Designing a nanobody against a bacterial TRCF domain

The target was a bacterial TRCF domain-containing protein, possibly represented here by just one of its domains. Its site was a largely helical surface where acidic side chains lay beside nonpolar ones.

Target sequence: VQRDKSECLINLRVDAYIPETYIADGPGRIEAYKRIAAIQTPEDAADVLDELIDRYGDPPPSVSDLVNVSLARVQA

The binder was a nanobody of 119 residues.

Starting sequence: QVKLQESGGGLVQPGESLTLSCAVSVRLFPATTVGWYRQAPGKQREMVASIEYGGSTEYLDSVKGRFTVSRDNTKNTVKLQMNSLKPEDTAIYYCNAEIIRRRERYNYWGQGTQVTVSS

Predicted starting complex, target first:
């Protein structure tokens, strides 16, 4: 599910997601997505990462990528 | 693990240019502010230029117009372009990165790179 033959053009957000192996609980994943979408500052991103680590442990690359993408989008 | 690696120092003549680079290696948390500091023999370390994650910059008055700091958040590098170098710019230049964790600020320093402007 991660990648296809034409991946160099289409991978903007393909690898940025929260896997069920990291957060198995559906409502918990939805809440995490909401928290990540609300990131406005690097301080917000740090808070979200700290909370995820506390609750679920070190995030896999797909989750850290999601946080980085969210932060990059709001920073002008 | 936070690692900072400076590069680009050297010996130049007055009026020449150098570009310093700082590779900021952080695993999860973004560096909020990255700064360049310098220390000449017998003097205190002083901030030369700084740049925030969002691109806002600050400069020491004596280098304004000659030095430009820039930041590439995708490559986690910060560069200091030093133009019109003067013997007074001779110093060890250090990179500093500020990282926030658990709402506390932590500062990390590189080992420094020597810039020498001959007179």
């Amino acid at each position: 599910v991660q990648r296809d033959k034409s991946e160099c053009l289409i991978n903007l957000r393909v690898d940025a997601y929260i896997p069920e192996t990291y957060i198995a609980d559906g409502p918990g994943r939805i809440e995490a997505y909401k928290r990540i979408a609300a990131i406005q500052t690097p301080e917000d991103a740090a808070d979200v990462l700290d909370e995820l680590i506390d609750r679920y442990g070190d995030p896999p690359p797909s989750v850290s990528d999601l946080v980085n993408v969210s932060l990059a989008r709001v920073q002008a | 693990q936070v690692k900072l690696q400076e590069s680009g120092g050297g010996l130049v003549q007055p009026g020449e240019s150098l570009t310093l680079s700082c590779a900021v290696s952080v695993r999860l948390f973004p560096a909020t502010t990255v700064g360049w500091y310098r220390q000449a023999p017998g003097k205190q370390r002083e901030m030369v230029a700084s740049i925030e994650y969002g691109g806002s910059t600050e400069y020491l008055d004596s280098v304004k117009g000659r030095f430009t700091v820039s930041r590439d958040n995708t490559k986690n590098t910060v560069k200091l372009q030093m133009n019109s170098l003067k013997p007074e710019d001779t110093a060890i230049y250090y990179c500093n990165a500020e990282i926030i964790r658990r709402r506390e600020r932590y500062n990390y320093w590189g080992q420094g790179t020597q810039v020498t402007v001959s007179s």

Positions are numbered sequentially along each chain, without an antibody numbering scheme. All structures and outcomes below came from computation, and none was checked by experiment.

At the start, the binder's CDR1 loop paired R27 with target D58 and laid L28, F29 and P30 against mostly nonpolar surface. In CDR2, Y53 touched target P42, L71 and Q75. In CDR3, I100 met target E43, while R101, R102 and R103 formed salt bridges with target D50, D54 and D47, respectively. Each step changed the working design, meaning the best so far, and was compared with it.

Step 1 changed R to K at position 102, and the variant ranked lower. The arginine had made a backbone hydrogen bond with target D50 as well as its salt bridge with target D54. With lysine, the binder could not be placed reliably. The charge was unchanged, so arginine's reach and broad guanidinium group may have mattered.

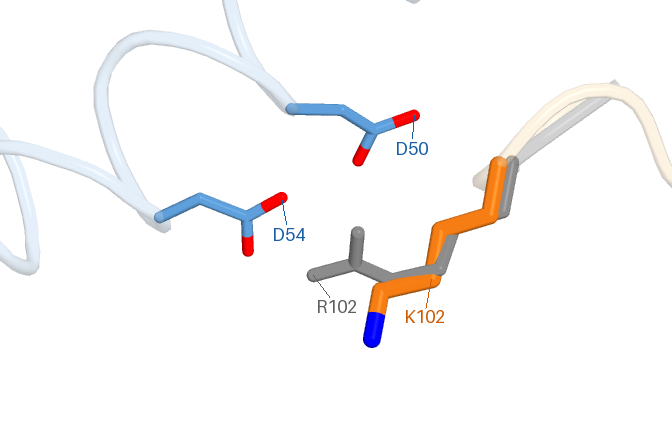
R to K at position 102 near target D50 and D54, with the old side chain gray, the new one orange and target residues blue. The close-ups each come from a single predicted structure, whose polar contacts are dashed; the description keeps to bonds found in a majority of the models.

Step 2, G to D at position 54 in CDR2, left the ranking about level. Both residues only grazed target Q75. Elsewhere, binder I100 gained contact with target A46 and binder R105 paired with target E43, to no evident advantage. The starting sequence remained the working design.

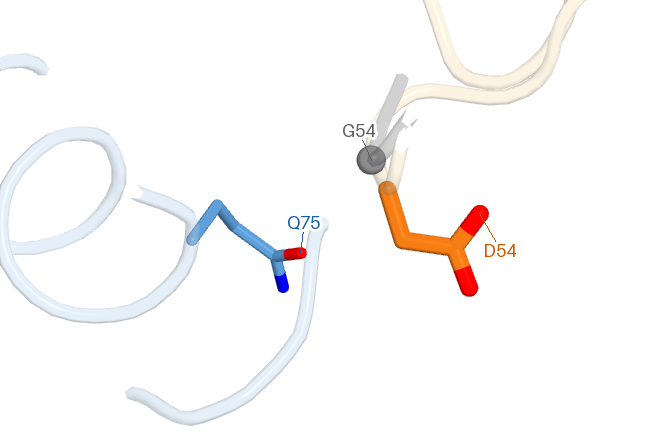
G to D at position 54, with target Q75.

Step 3 combined F to W at position 29 with I to L at position 100, for a predicted loss. F29 had rested against target A46, L49, D50 and I53, and I100 against E43. The variant had no dependable placement. Either the larger ring or the shifted branch point might have fitted poorly, but their effects could not be separated.

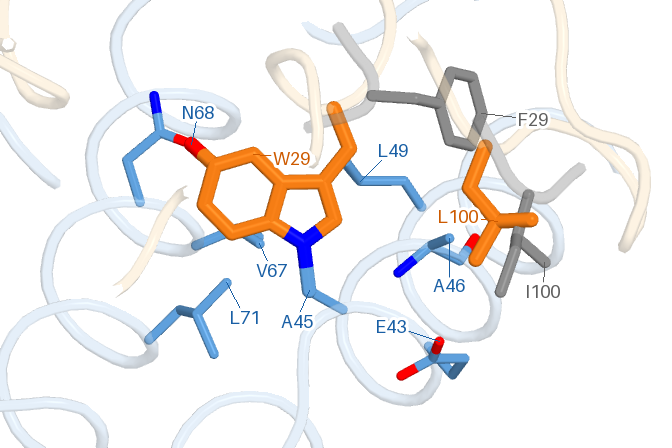
F to W at position 29 and I to L at position 100, with target E43, A45, A46, L49, V67, N68 and L71.

Step 4 combined R to L at position 27 with P to A at position 30, for a large predicted gain. The binder settled into a different pose. Position 27 gave up its salt bridge with target D58 for contact with L49 and a backbone hydrogen bond with N68. Where proline had touched target P42 and L71, alanine lay against N68 and L71 and made backbone hydrogen bonds with N68 and Q75. Binder L28 left target P59 for A45, A46 and V67, while binder F29 lost A46 and L49.

Leucine suits nonpolar surface, and alanine has the backbone NH that proline lacks, so together they plausibly let CDR1 seat more closely. Neither could be credited alone, and both entered the working design.

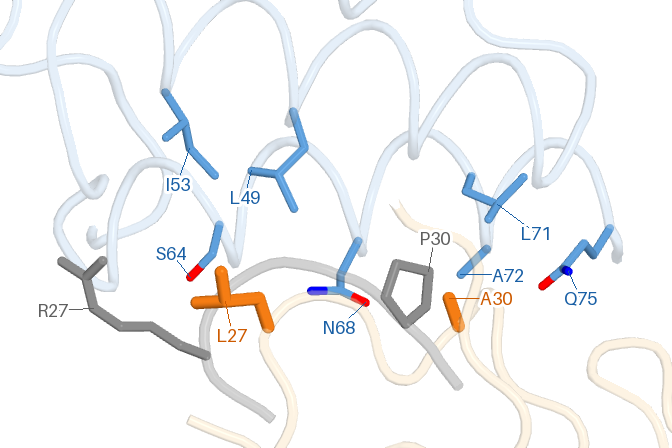
R to L at position 27 and P to A at position 30, with the old binder laid onto the new pose beside target L49, I53, S64, N68, L71, A72 and Q75.

Step 5 paired A to Y at position 30 with Y to F at position 53, and the modelled interaction got much weaker. Y30 preserved alanine's contacts and added target A72, while F53 touched target P42 and Q75 as tyrosine had. These contacts did not explain the loss, and the pair was dropped.

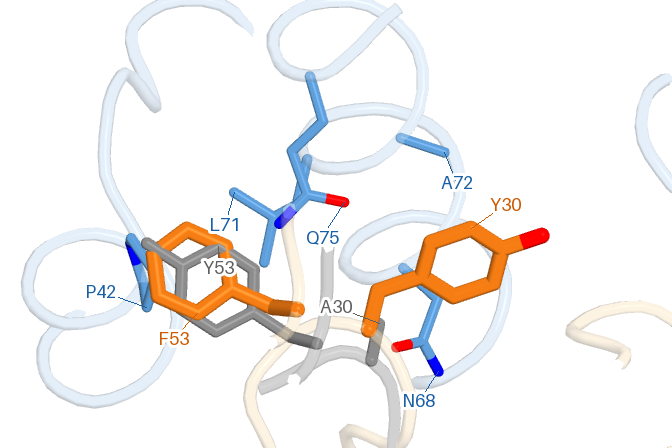
A to Y at position 30 and Y to F at position 53, with target P42, N68, L71, A72 and Q75.

Step 6 tried G to D at position 54 in the new pose, with essentially no predicted change. Aspartate again only brushed target Q75, and binder A30 lost its backbone hydrogen bond with that residue. Glycine stayed.

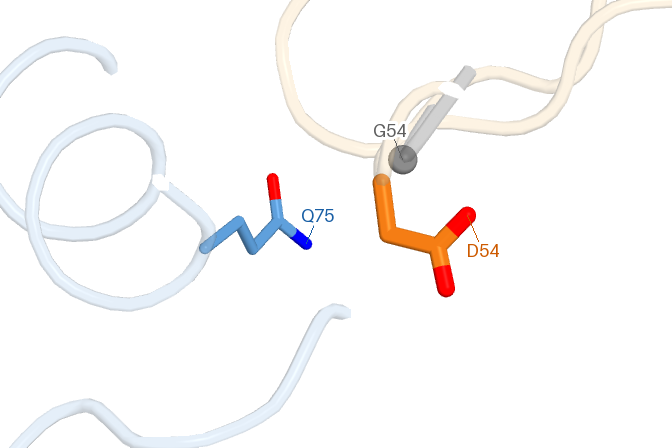
G to D at position 54, beside target Q75.

Step 7, T to D at position 33 in CDR1, was expected to help. Neither residue touched the target consistently, so contacts offered no explanation. An indirect effect on loop shape or charge balance was possible. D33 joined the working design.

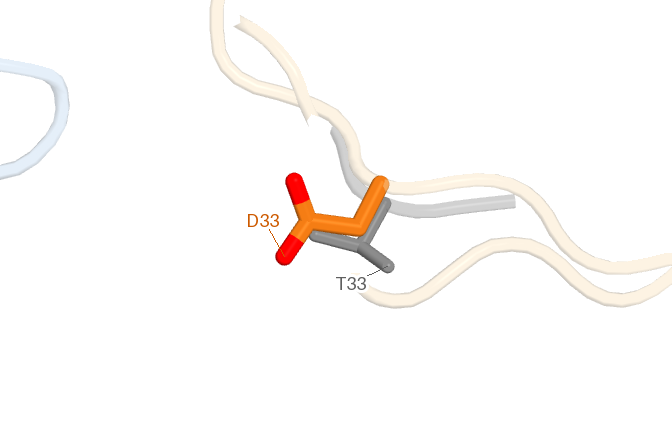
T to D at position 33, with no target residue close enough to be drawn.

Step 8 changed A to P at position 30 and ranked far lower. Alanine had nestled against target N68 and L71, with a backbone hydrogen bond to N68, whereas the proline variant found no reliable pose. Proline restricts the backbone and cannot donate a hydrogen bond, either of which could have disturbed this arrangement.

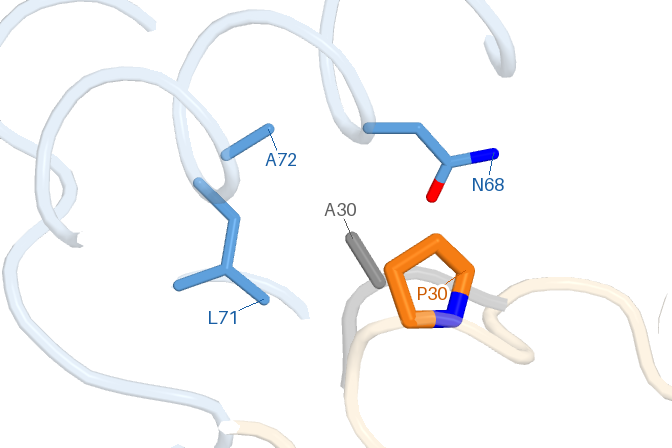
A to P at position 30, with target N68, L71 and A72.

Step 9, A to N at position 31, brought a large predicted loss. Alanine's methyl group had sat against target P42, and with asparagine the binder's placement became uncertain. A larger, polar side chain was probably a poor match for that nonpolar ring.

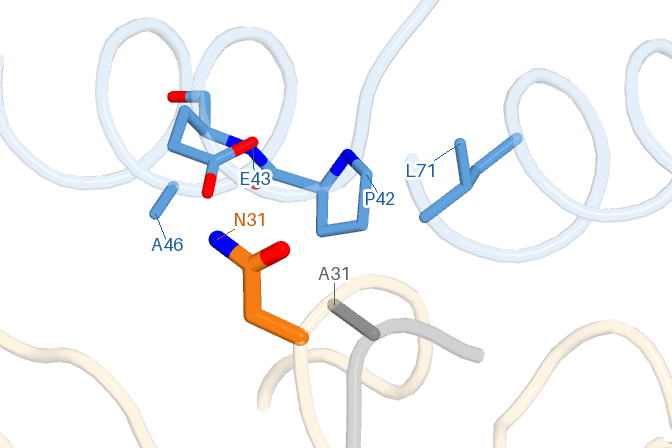
A to N at position 31, with the variant laid onto the earlier design's pose near target P42, E43, A46 and L71.

Step 10 made Y to F at position 53 alone, and was expected to hurt badly. The ring still met target P42 and Q75. Tyrosine's hydroxyl therefore seemed important, although the contacts did not reveal why. This substitution might have accounted for the loss in step 5, leaving the effect of Y30 unresolved.

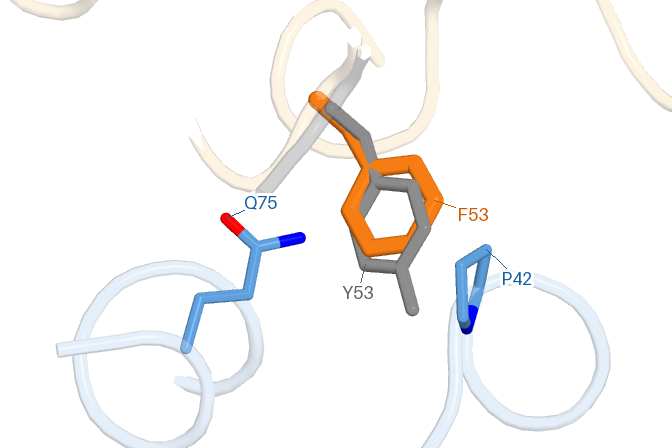
Y to F at position 53, with target P42 and Q75.

In step 11, F to L at position 29 made the modelled interaction much weaker. F29 had contributed a backbone hydrogen bond with target N68, and the leucine variant could not be positioned with confidence. Leucine has the same backbone, so the aromatic ring may have been supporting the loop's shape.

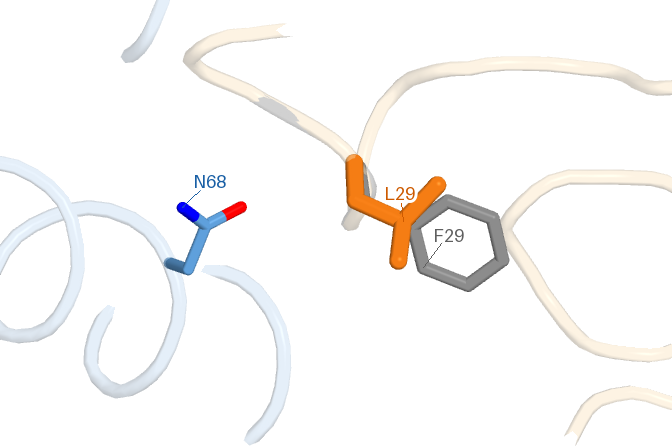
F to L at position 29, with target N68.

Step 12 changed Y to L at position 53, for a large predicted loss. Tyrosine had spanned target P42 and Q75, but leucine yielded no trustworthy pose. Nonpolar bulk alone apparently could not replace a ring bearing a hydroxyl.

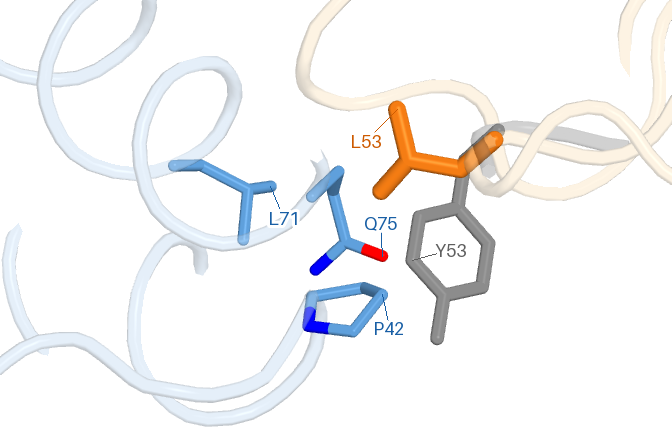
Y to L at position 53, with the variant laid onto the earlier design's pose near target P42, L71 and Q75.

Step 13 combined L to I at position 28 with Y to L at position 53, and ranked far lower. L28 had fitted among target A45, A46, L49 and V67, and Y53 against P42 and Q75. No reliable pose emerged. Since L53 had already done this alone, little could be learned about isoleucine.

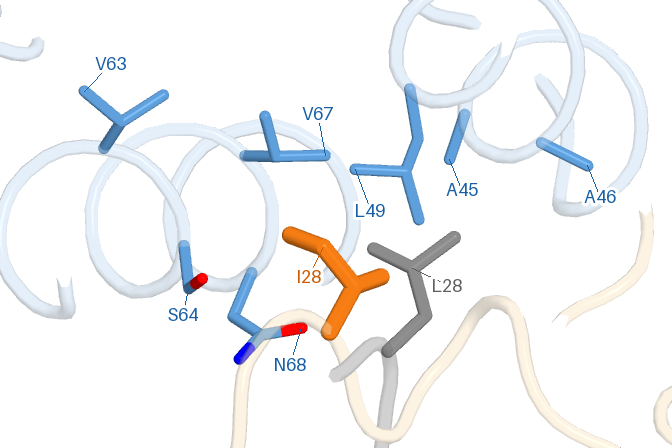
L to I at position 28, with target A45, A46, L49, V63, S64, V67 and N68.

Step 14, R to Q at position 105 in CDR3, was expected to hurt considerably. Arginine had formed a salt bridge with target E43, whereas neutral glutamine made no lasting contact. Binder I100 also lost touch with target P42, suggesting that the charge pair helped hold CDR3 in place.

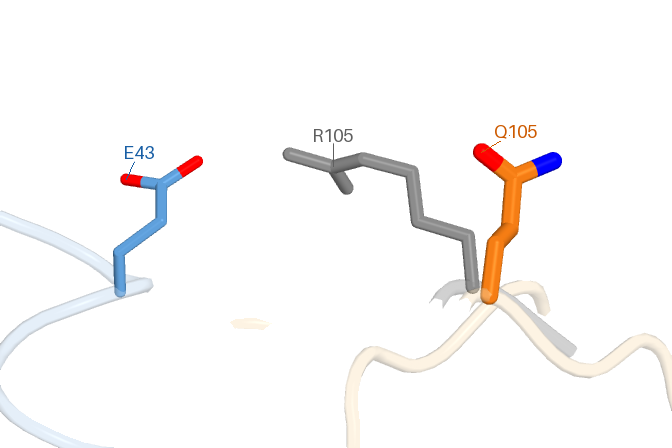
R to Q at position 105, with target E43.

Step 15 returned to G to D at position 54, and the modelled interaction got stronger. Where glycine had only skimmed target Q75, aspartate now rested against it, although binder R101 lost its salt bridge with target D50. The closer contact may explain the gain. Of the sequence, only position 33 had changed since step 6, so the benefit seemed to depend on context. The working design took up the aspartate.

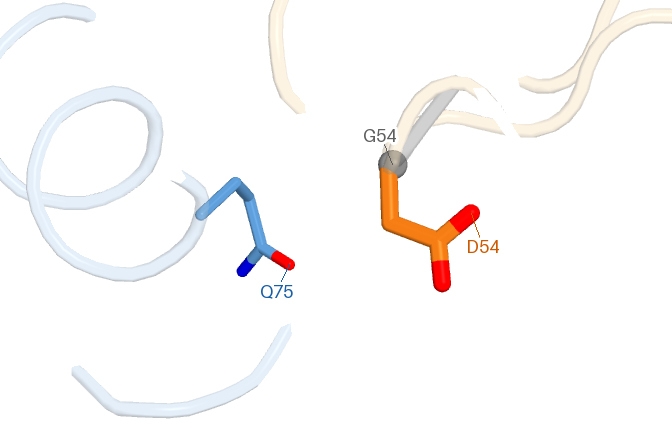
G to D at position 54, shown with target Q75.

Step 16 made L to R at position 27 and A to P at position 30, producing a large predicted loss. R27 retained leucine's contacts with target L49 and N68 and regained the salt bridge with D58. P30 still touched target N68 and L71, but its backbone hydrogen bond was with Q75 instead of N68. Binder F29 also lost its bond with N68, and binder D54 lost its contact with Q75. The restored salt bridge apparently could not make up for these changes, and the result agreed with proline's showing in step 8.

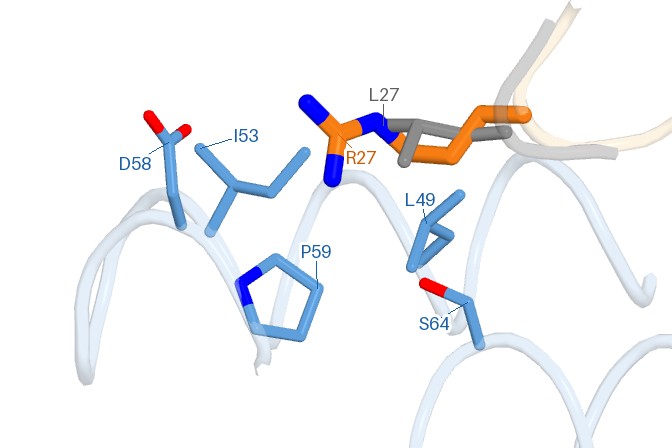
L to R at position 27, with target L49, I53, D58, P59 and S64.

Step 17, Y to R at position 53, ranked far lower. Arginine kept contact with target P42 but missed Q75, as did the neighboring binder D54. Binder L28 also slipped from target V67 toward N68. Despite the acidic residues nearby, a flexible positive side chain seemed unable to do tyrosine's job.

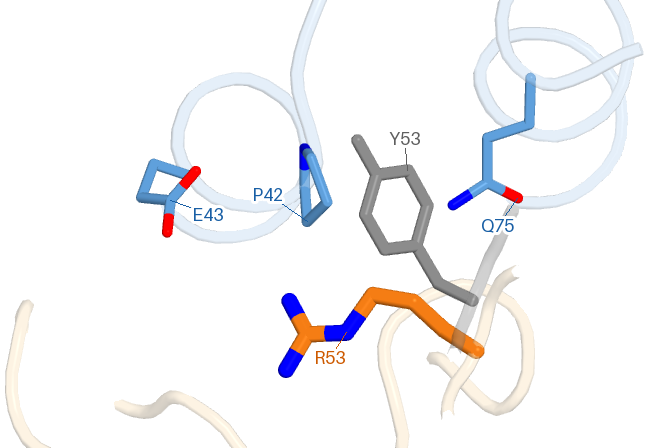
Y to R at position 53, with target P42, E43 and Q75.

Step 18 tried Y to L at position 53 in the updated working design, and the modelled interaction got much weaker. Leucine touched target P42, but both it and binder D54 lost Q75. Binder L27 moved from target L49 to P59, and binder L28 from V67 to N68. Binder R101 recovered its salt bridge with target D50 without rescuing the variant. Tyrosine thus appeared to help position CDR1 as well as its own loop.

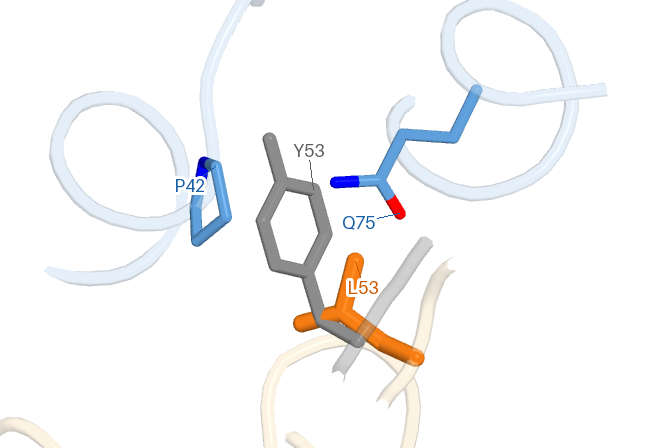
Y to L at position 53, with target P42 and Q75.

Step 19 changed A to I at position 30, for a large predicted loss. The pose shifted, taking position 30 from target N68 and L71 to P42, A45, A46 and L49. Binder L27 exchanged target L49 and N68 for P61 and a backbone hydrogen bond with S64, while binder L28 lost A45 and met D58. The branched side chain probably did not fit where alanine had sat.

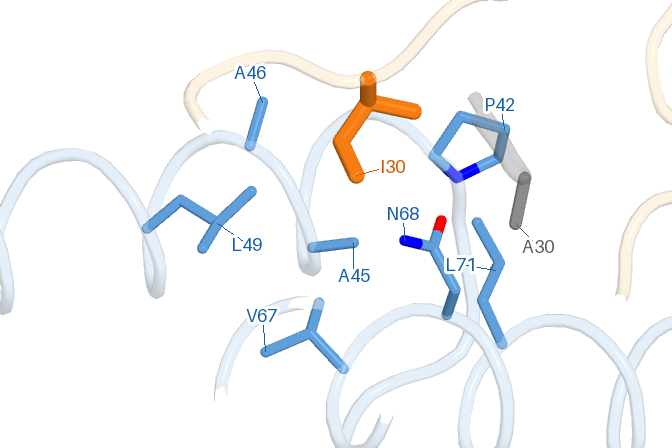
A to I at position 30, with the old binder laid onto the new pose beside target P42, A45, A46, L49, V67, N68 and L71.

The best design overall was the one from step 15, which ranked far above the start and had a confidently predicted interface. It carried R to L at position 27, P to A at position 30, T to D at position 33 and G to D at position 54.

Final sequence: QVKLQESGGGLVQPGESLTLSCAVSVLLFAATDVGWYRQAPGKQREMVASIEYDGSTEYLDSVKGRFTVSRDNTKNTVKLQMNSLKPEDTAIYYCNAEIIRRRERYNYWGQGTQVTVSS

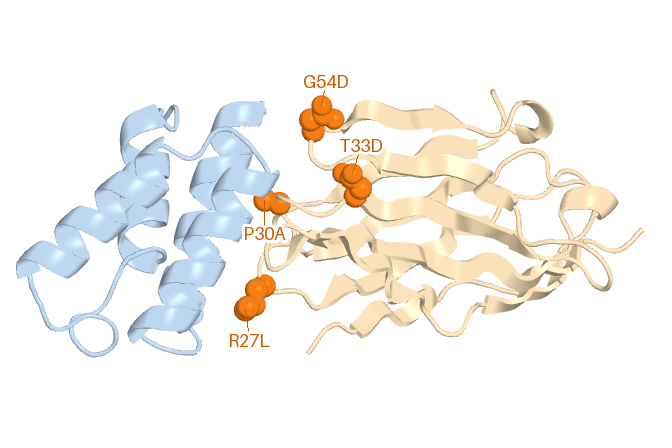
The whole final complex, with the target pale blue, the binder pale orange and side chains that differ from the start as orange spheres.

The predictions favored a CDR1 that laid nonpolar side chains on the target while making backbone hydrogen bonds with target N68 through positions 27, 29 and 30. L27 and L28 covered the patch around target L49, though neither substitution at those positions was tested alone. Position 29 preferred phenylalanine to leucine, and small alanines suited positions 30 and 31. In CDR2, position 53 favored tyrosine against target P42 and Q75. Aspartate was favored at binder position 33 for unclear reasons, and at binder position 54 only once D33 was present.

In CDR3, I100 rested against target P42, E43 and A46, while R102, R103 and R105 paired with target D54, D47 and E43. The predictions supported keeping arginine at 102, tested only in the starting pose, and at 105, while 103 was never varied. They argued against proline or isoleucine at 30, asparagine at 31, and phenylalanine, leucine or arginine at 53. An extra salt bridge was no assurance of a predicted gain when the contacts with target N68 or Q75 were disturbed.